# Refining a minibinder against integration host factor subunit beta

The target is integration host factor subunit beta from Nitrosomonas europaea.

Target sequence: MTKSELISKLAERFPQLLAKDAELVVKIILDAMAKSLSRGERIEIRGFGSFDLNYRPSRVGRNPKSGEKVHVPEKYVPHFKAGKKMRELIDSGPKQHKVLDRVTG

Starting binder sequence: MTEEEKEEAFEALLEAGEKLFKEAKKKGVKKSEVEPLYDPKDKSLGGLIQMLWYIIFEEVFPDQ

Predicted starting complex, target first:
Amino acid sequence: MTKSELISKLAERFPQLLAKDAELVVKIILDAMAKSLSRGERIEIRGFGSFDLNYRPSRVGRNPKSGEKVHVPEKYVPHFKAGKKMRELIDSGPKQHKVLDRVTG
Amino acid sequence: MTEEEKEEAFEALLEAGEKLFKEAKKKGVKKSEVEPLYDPKDKSLGGLIQMLWYIIFEEVFPDQ
């Protein structure tokens, strides 16, 4: 689903929102995401996992064809990592809900 | 971040949610087990993202 499709669906799902309001809500969240990621923060999505940018610093690599040294510039790669609960749900299909193992001693 | 980097990260976030919900549906995971928490009192960025993922979730898991 693209950003534009999401905005449209958001306005449909919540008819009390004007189309401009739906666009603004998405932009506010996008900007907040960008600010947090730019600070190197990991965004926790409760019950699902985390989303961050994997920073790859610049480095010297090699052209596999020529063996020649090449400068690989720094890059930020978006990455979502599913939490343990979510991975277990998806890997195993319909399962018992997780065991709450909080035994306070 | 550049505007292009922001857009790419946001699109990746939407894609991550969509892929997660589609995979859960394929595996027969209960709708209630993967439903995003829609809590307007949750002011965290993660809470806001779940509000957006809820829209995607409803497209993948339509009401019965």

All structures and outcomes here are computed predictions for the binding interface, not measurements.

## Trial 1: A16V + F21Y + E58Q

The parent, meaning the best design so far, is initially the starting binder. In its first helix, A16 rests against target F80 and F21 against target F48. In its second, E58 forms a salt bridge with target R13.

Predicted binding with A16V + F21Y + E58Q worsens, so the parent is kept. All three new residues retain their partners, but neutral Q58 cannot form the salt bridge, and binder P36 loses target F48. Crowding near the target's phenylalanines or the missing charge could be responsible; the trial cannot separate them.

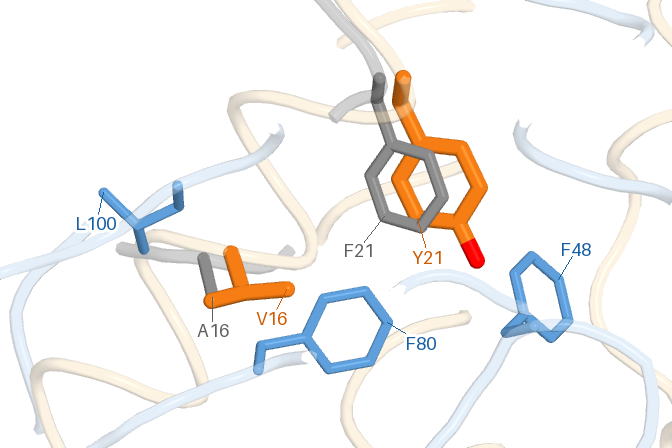
A16V and F21Y with target F48, F80 and L100; in the close-ups, old side chains are gray, new ones orange and target residues blue. Here and below, any dashes link polar atoms that lie close in one sampled model; a bond that most other predictions lack is treated as absent in the text.

## Trial 2: E3K

Binder E3, at the start of the first helix, has no lasting contact with the target. Following E3K, the modelled complex shows unchanged binding, and the substitution is not kept. The lysine finds no partner either, which probably explains why reversing the charge matters so little.

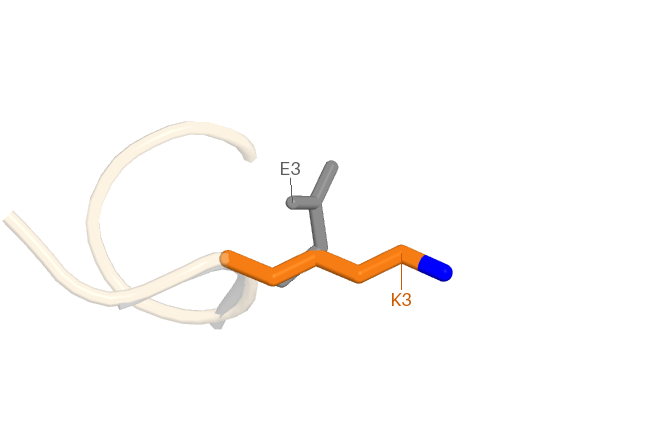
E3K, with no target residue near enough to draw.

## Trial 3: A9D

Binder A9, in the first helix, sits against target M33 and P78. With A9D in place, predicted binding is weaker than for the parent, which is retained.

The aspartate only grazes target M33, L37, F51, L53 and P78. A carboxylate is costly to remove from water, and these nonpolar neighbors offer nothing in return, so the site likely suits a small hydrophobic residue. A new salt bridge from binder K6 to target D31 evidently does not compensate.

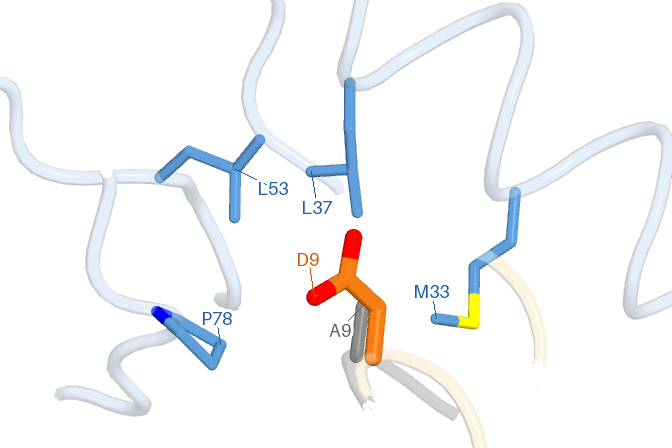
A9D with target M33, L37, L53 and P78.

## Trial 4: E4K

Binder E4, early in the first helix, does not consistently reach the target. With E4K in place, predicted binding stays level, and the parent stands. The lysine also remains out of contact, suggesting that the interface is indifferent to this charge.

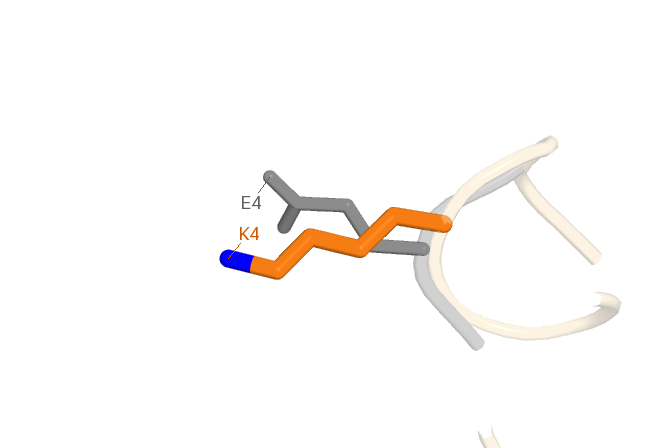
E4K, with no target residue within drawing range.

## Trial 5: E23K + K27R + E58K

Late in the binder's first helix, E23 lies against target I90, while K27 brushes target I90, D91, G93 and P94. Binder E58 pairs with target R13.

Predicted binding with E23K + K27R + E58K holds, and the set is not adopted. K23 gains a salt bridge to target D91, and R27 hydrogen-bonds to the backbone of target I90. K58 still touches target R13 but has no salt bridge, and binder L20 loses target I90. Gains and losses may cancel. The R13 bridge is apparently dispensable in this setting, so its loss cannot be assumed to explain trial 1.

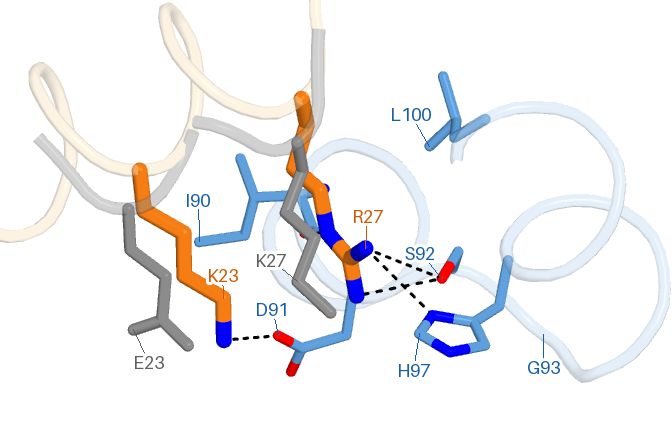
K27R and E23K with target I90, D91, S92, G93, H97 and L100.

## Trial 6: V29I

Binder V29, in the loop between the helices, leans on target L89. Following V29I, the complex shows unchanged binding in the prediction, so valine stays. The longer isoleucine keeps L89 and also reaches target I90. This hydrophobic spot seems to accept either branched side chain without rewarding the extra carbon.

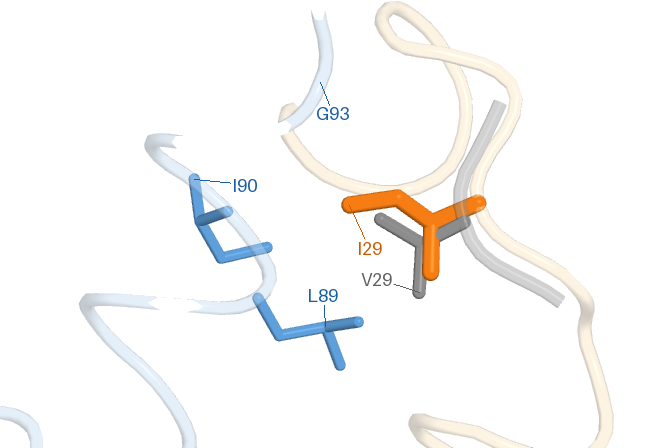
V29I with target L89, I90 and G93.

## Trial 7: L48Y

Binder L48, in the second helix, contacts target I29. With L48Y in place, computed binding is about the same as for the parent, which is kept. Tyrosine meets the same isoleucine and gains no other partner. Its ring probably supplies nonpolar surface much as leucine does.

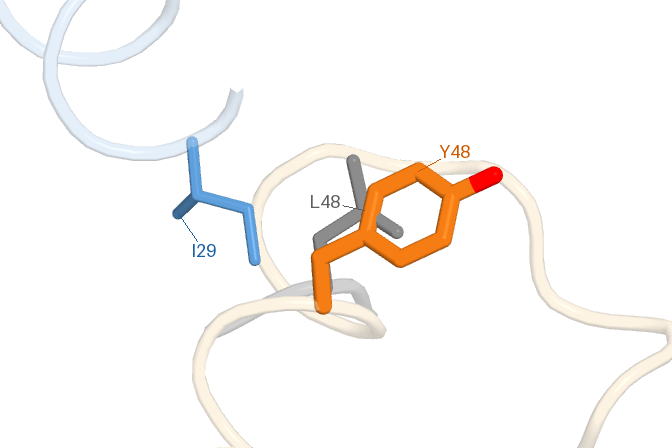
L48Y with target I29.

## Trial 8: L37Y

Binder L37 lies in the connecting loop, without a stable partner on the target. With L37Y in place, predicted binding stays level, and leucine is retained. The tyrosine makes no persistent contact either, so its added bulk likely goes unused.

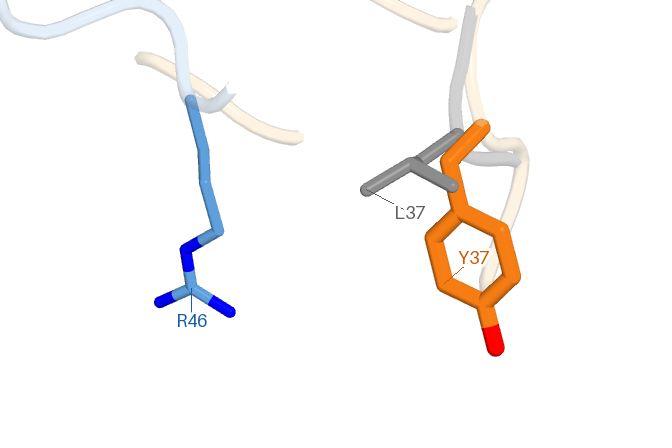
L37Y with target R46.

## Trial 9: K27R

This substitution from trial 5 now appears alone, at a binder lysine that skims target I90, D91, G93 and P94. Predicted binding with K27R holds, and the parent is unchanged.

Arginine lies against target I90 and hydrogen-bonds to the backbone of both I90 and D91. Such bonds at the edge of an interface compete with water and restrain a flexible side chain, which may be why they bring no net gain.

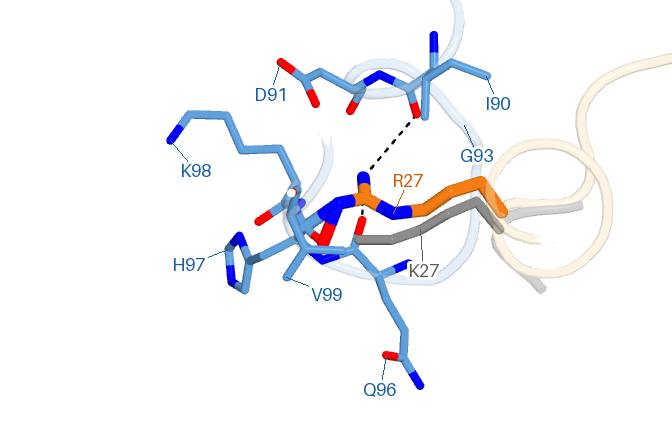
K27R with target I90, D91, G93, Q96, H97, K98 and V99.

## Trial 10: E18R

Binder E18, midway along the first helix, hydrogen-bonds to the backbone of target M1. Following E18R, the modelled complex shows impaired binding, and the substitution is dropped.

Arginine makes only glancing contact with that methionine. Binder I56 also loses it, and binder E11 loses its hydrogen bond to the backbone of target K3. Glutamate accepts hydrogen bonds whereas arginine donates them, so the swap plausibly loosens the hold on the target's N-terminus, despite some added hydrophobic contact elsewhere.

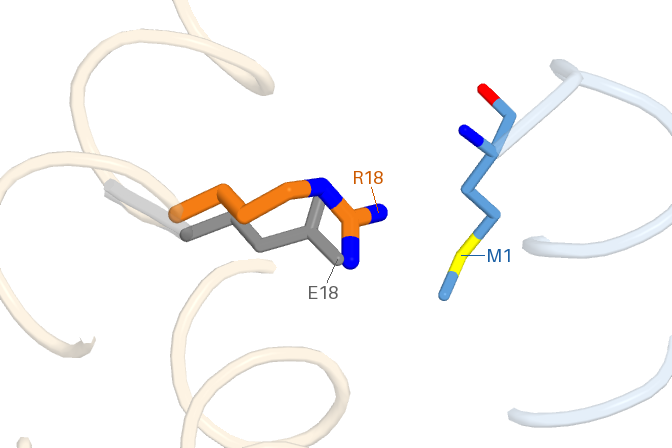
E18R with target M1.

## Trial 11: L13E

Binder L13, in the first helix, sits against target F51. With L13E in place, predicted binding is far weaker than for the parent, which is retained.

The glutamate touches target M33 as well as F51, but that puts a charge among hydrophobic side chains. As at binder position 9, the likely cost is burying a carboxylate without a partner. The disturbance also spreads: binder Q50 loses target F48, and binder M1 loses target L53. Touching more residues need not help when the chemistry is mismatched.

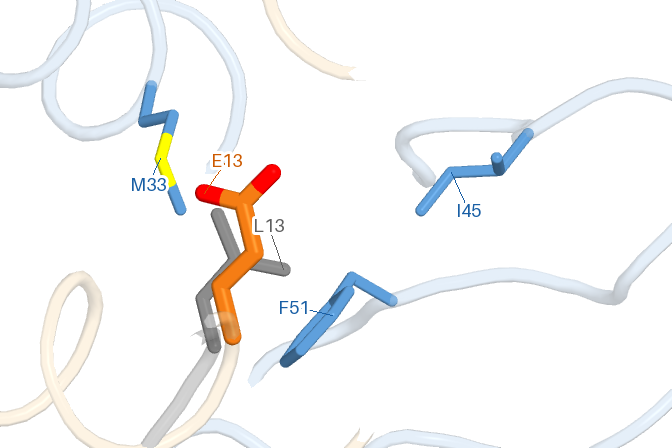
L13E with target M33, I45 and F51.

## Trial 12: E3K + S32E + L48K

Neither binder E3 nor S32, in the connecting loop, has a regular target contact. Binder L48 rests on target I29.

With E3K + S32E + L48K in place, predicted binding rises, and this design becomes the parent. Binder K3 and E32 remain without partners, while K48 keeps target I29, presumably through the hydrocarbon part of its side chain. The contacts do not explain the gain. E3K alone is neutral in trial 2, but the other two substitutions are never isolated, so the credit belongs to the set.

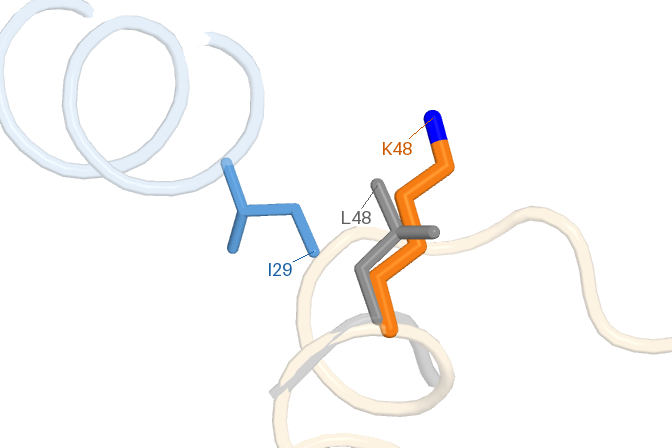
L48K with target I29.

## Trial 13: E35L

Binder E35, in the connecting loop, only just reaches target F48. Predicted binding with E35L improves, and the substitution is carried into the new parent.

The leucine's contact with F48 is just as marginal, so new packing does not account for the result. One possibility is that an uncharged residue is easier to accommodate beside this aromatic patch.

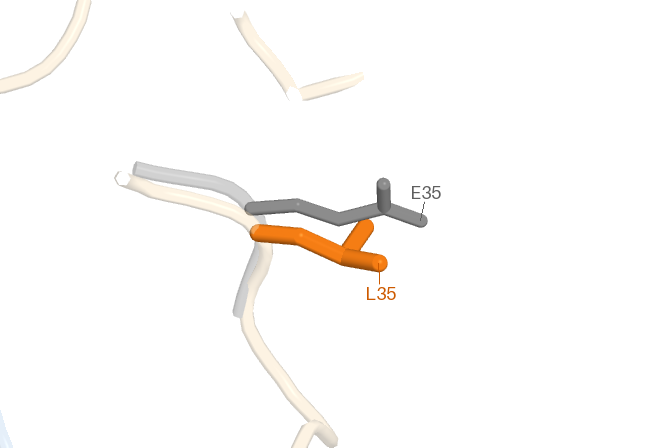
E35L, with no target residue close enough to show.

## Trial 14: E4K

E4K returns on the updated parent, at a binder position that still lacks a target partner. Following E4K, the complex shows unchanged predicted binding, and glutamate stays. Lysine again engages nothing, reinforcing the inference from trial 4.

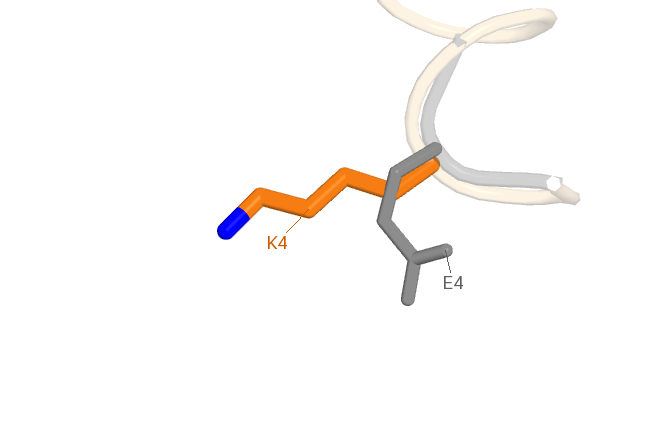
E4K, with no target residue near enough to appear.

## Trial 15: L35E + L37Y + I55L

In the binder's loop, L35 grazes target F48 and L37 has no settled contact. Binder I55, in the second helix, nestles against target L6, K9, L10 and R13.

With L35E + L37Y + I55L in place, predicted binding is weaker than for the parent, and the set is discarded. L55 keeps the same partners, E35 brushes target F48, and Y37 brushes target R46. Elsewhere, binder L20 loses target F80. Undoing the favorable substitution of trial 13 is a plausible cause, especially as L37Y alone is neutral on the earlier parent. The different branching of leucine at position 55 could also contribute.

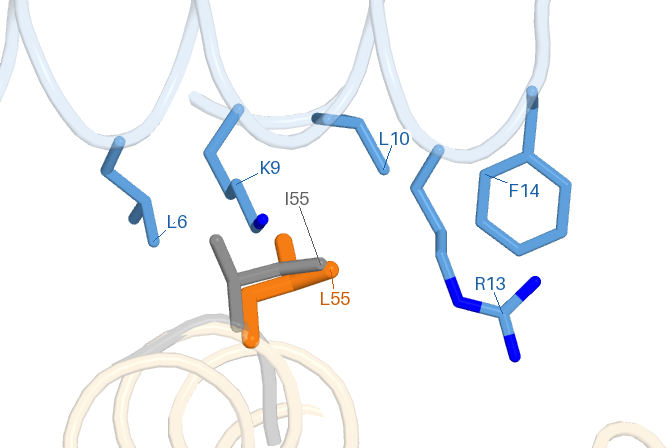
I55L with target L6, K9, L10, R13 and F14.

## Trial 16: E59W

Binder E59, at the end of the second helix, touches target M1 and forms a salt bridge with target K9. With E59W in place, predicted binding falls, so the parent stands.

Tryptophan touches both residues but cannot pair with the lysine's charge. Binder I56 also loses target M1, and contacts shift around target F48 and F80. The site probably favors an acidic partner for K9 over a bulky ring.

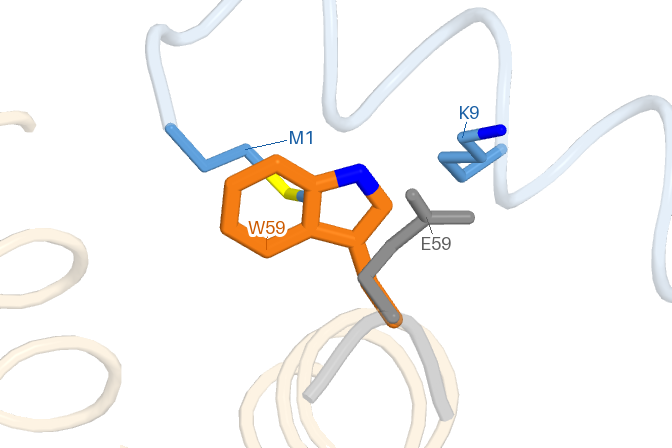
E59W with target M1 and K9.

## Trial 17: P62K

Binder P62, in the C-terminal tail, makes no sustained contact with the target. Predicted binding with P62K improves, and this design becomes the parent.

The lysine has no sustained contact either, leaving the gain unexplained at the interface. Replacing proline frees the backbone and lysine adds positive charge, so the effect may be indirect.

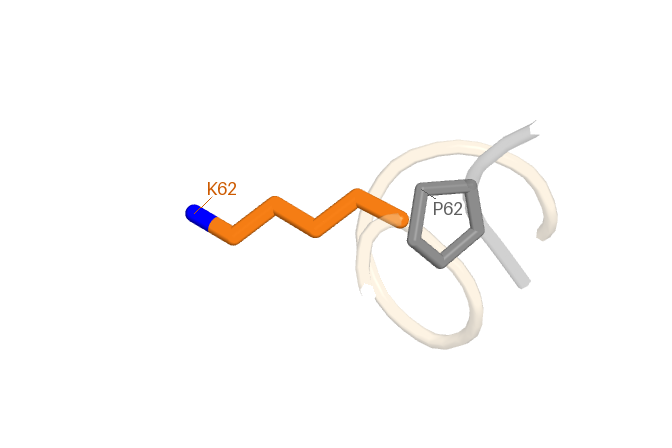
P62K, with no target residue in drawing range.

## Trial 18: K27E

In this parent, binder K27 lightly touches target I90, G93 and P94. Following K27E, the modelled complex shows unchanged binding, and lysine is kept.

Glutamate settles against target I90, while binder V34 and Y38 pick up target F48 and binder L37 picks up target M86, all without net benefit. Since lysine, arginine and glutamate fare alike, charge at position 27 seems unimportant.

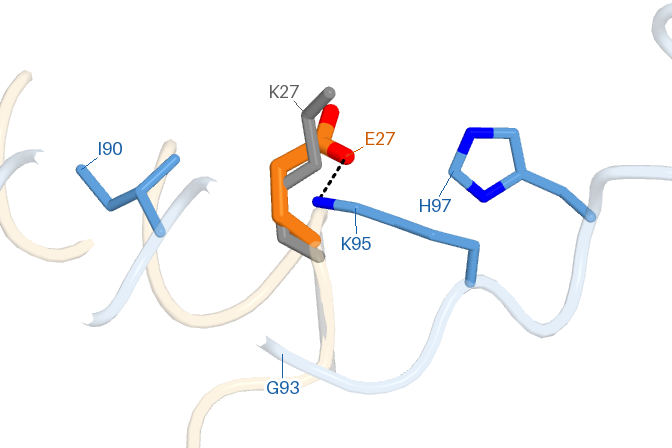
K27E with target I90, G93, K95 and H97.

## Trial 19: M1W + F21W + E59Y

Binder M1, at the N-terminus, contacts target A34 and L53. Binder F21 meets target F48, and binder E59 touches target M1 and pairs with target K9.

With M1W + F21W + E59Y in place, predicted binding is far weaker than for the parent, which is retained. W1 keeps its partners and adds target L37, but W21 loses F48. Y59 moves to target R13 and F14, giving up the salt bridge. Binder E18 also loses its hydrogen bond to target M1, and binder A9 and L45 lose target M33. The larger rings may disturb the fit in several places, though none can be blamed individually.

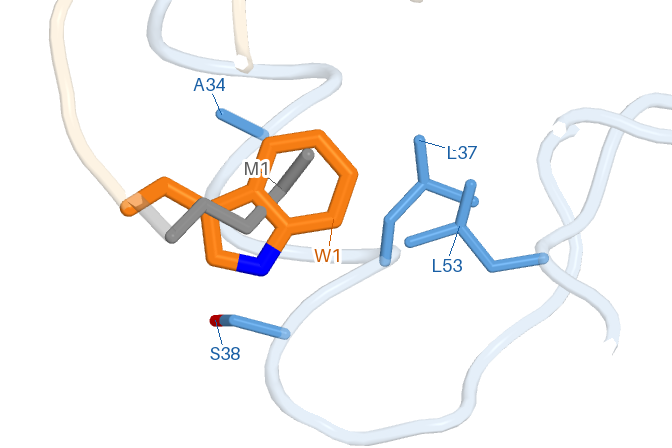
M1W with target A34, L37, S38 and L53.

## The final design

The best design overall is the parent from trial 17, carrying E3K + S32E + E35L + L48K + P62K. It is predicted to bind far better than the starting binder, and its interface is modelled with confidence.

Final binder sequence: MTKEEKEEAFEALLEAGEKLFKEAKKKGVKKEEVLPLYDPKDKSLGGKIQMLWYIIFEEVFKDQ

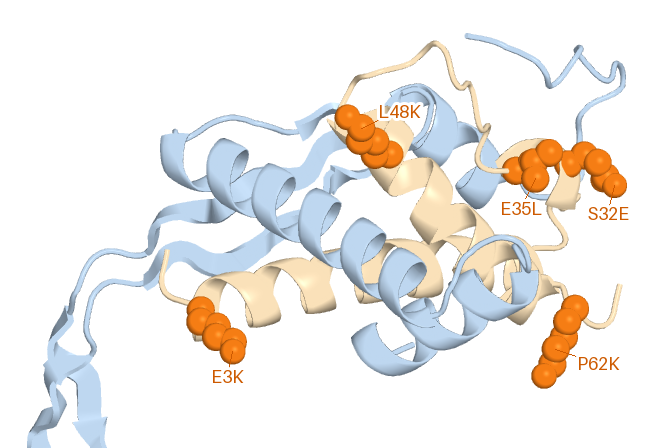
The final complex, with the target pale blue, the binder pale orange and side chains that differ from the start as orange spheres.

## What this target wants from a binder

The predictions favor keeping a broad hydrophobic interface. Binder A9, A12 and L13 cover target M33, F51 and P78, with alanine suiting position 9 and leucine position 13. Binder A16, L20, F21 and W53 cover target F48 and F80, while L20, A24, V29 and V34 meet target M86, L89 and I90. Binder F10, L52 and I55 gather around target L6, and L45 and I49 cover target I43 and I45. Many of these positions are never varied, so their importance is inferred from the structures.

Around this core, the predictions favor glutamate at binder position 18, for the backbone of target M1, and at 59, for target K9. Binder positions 3, 4 and 27 tolerate either charge, and 48 accepts varied side chains that reach target I29. Leucine at 35, lysine at 62 and the set E3K + S32E + L48K improve predicted binding without clear new contacts.

The predictions disfavor acidic residues at binder positions 9 and 13, arginine at 18 and aromatic rings at 59. Larger rings at 21 appear only in unfavorable combinations and merit caution. Above all, they favor keeping unpaired charges out of the hydrophobic core.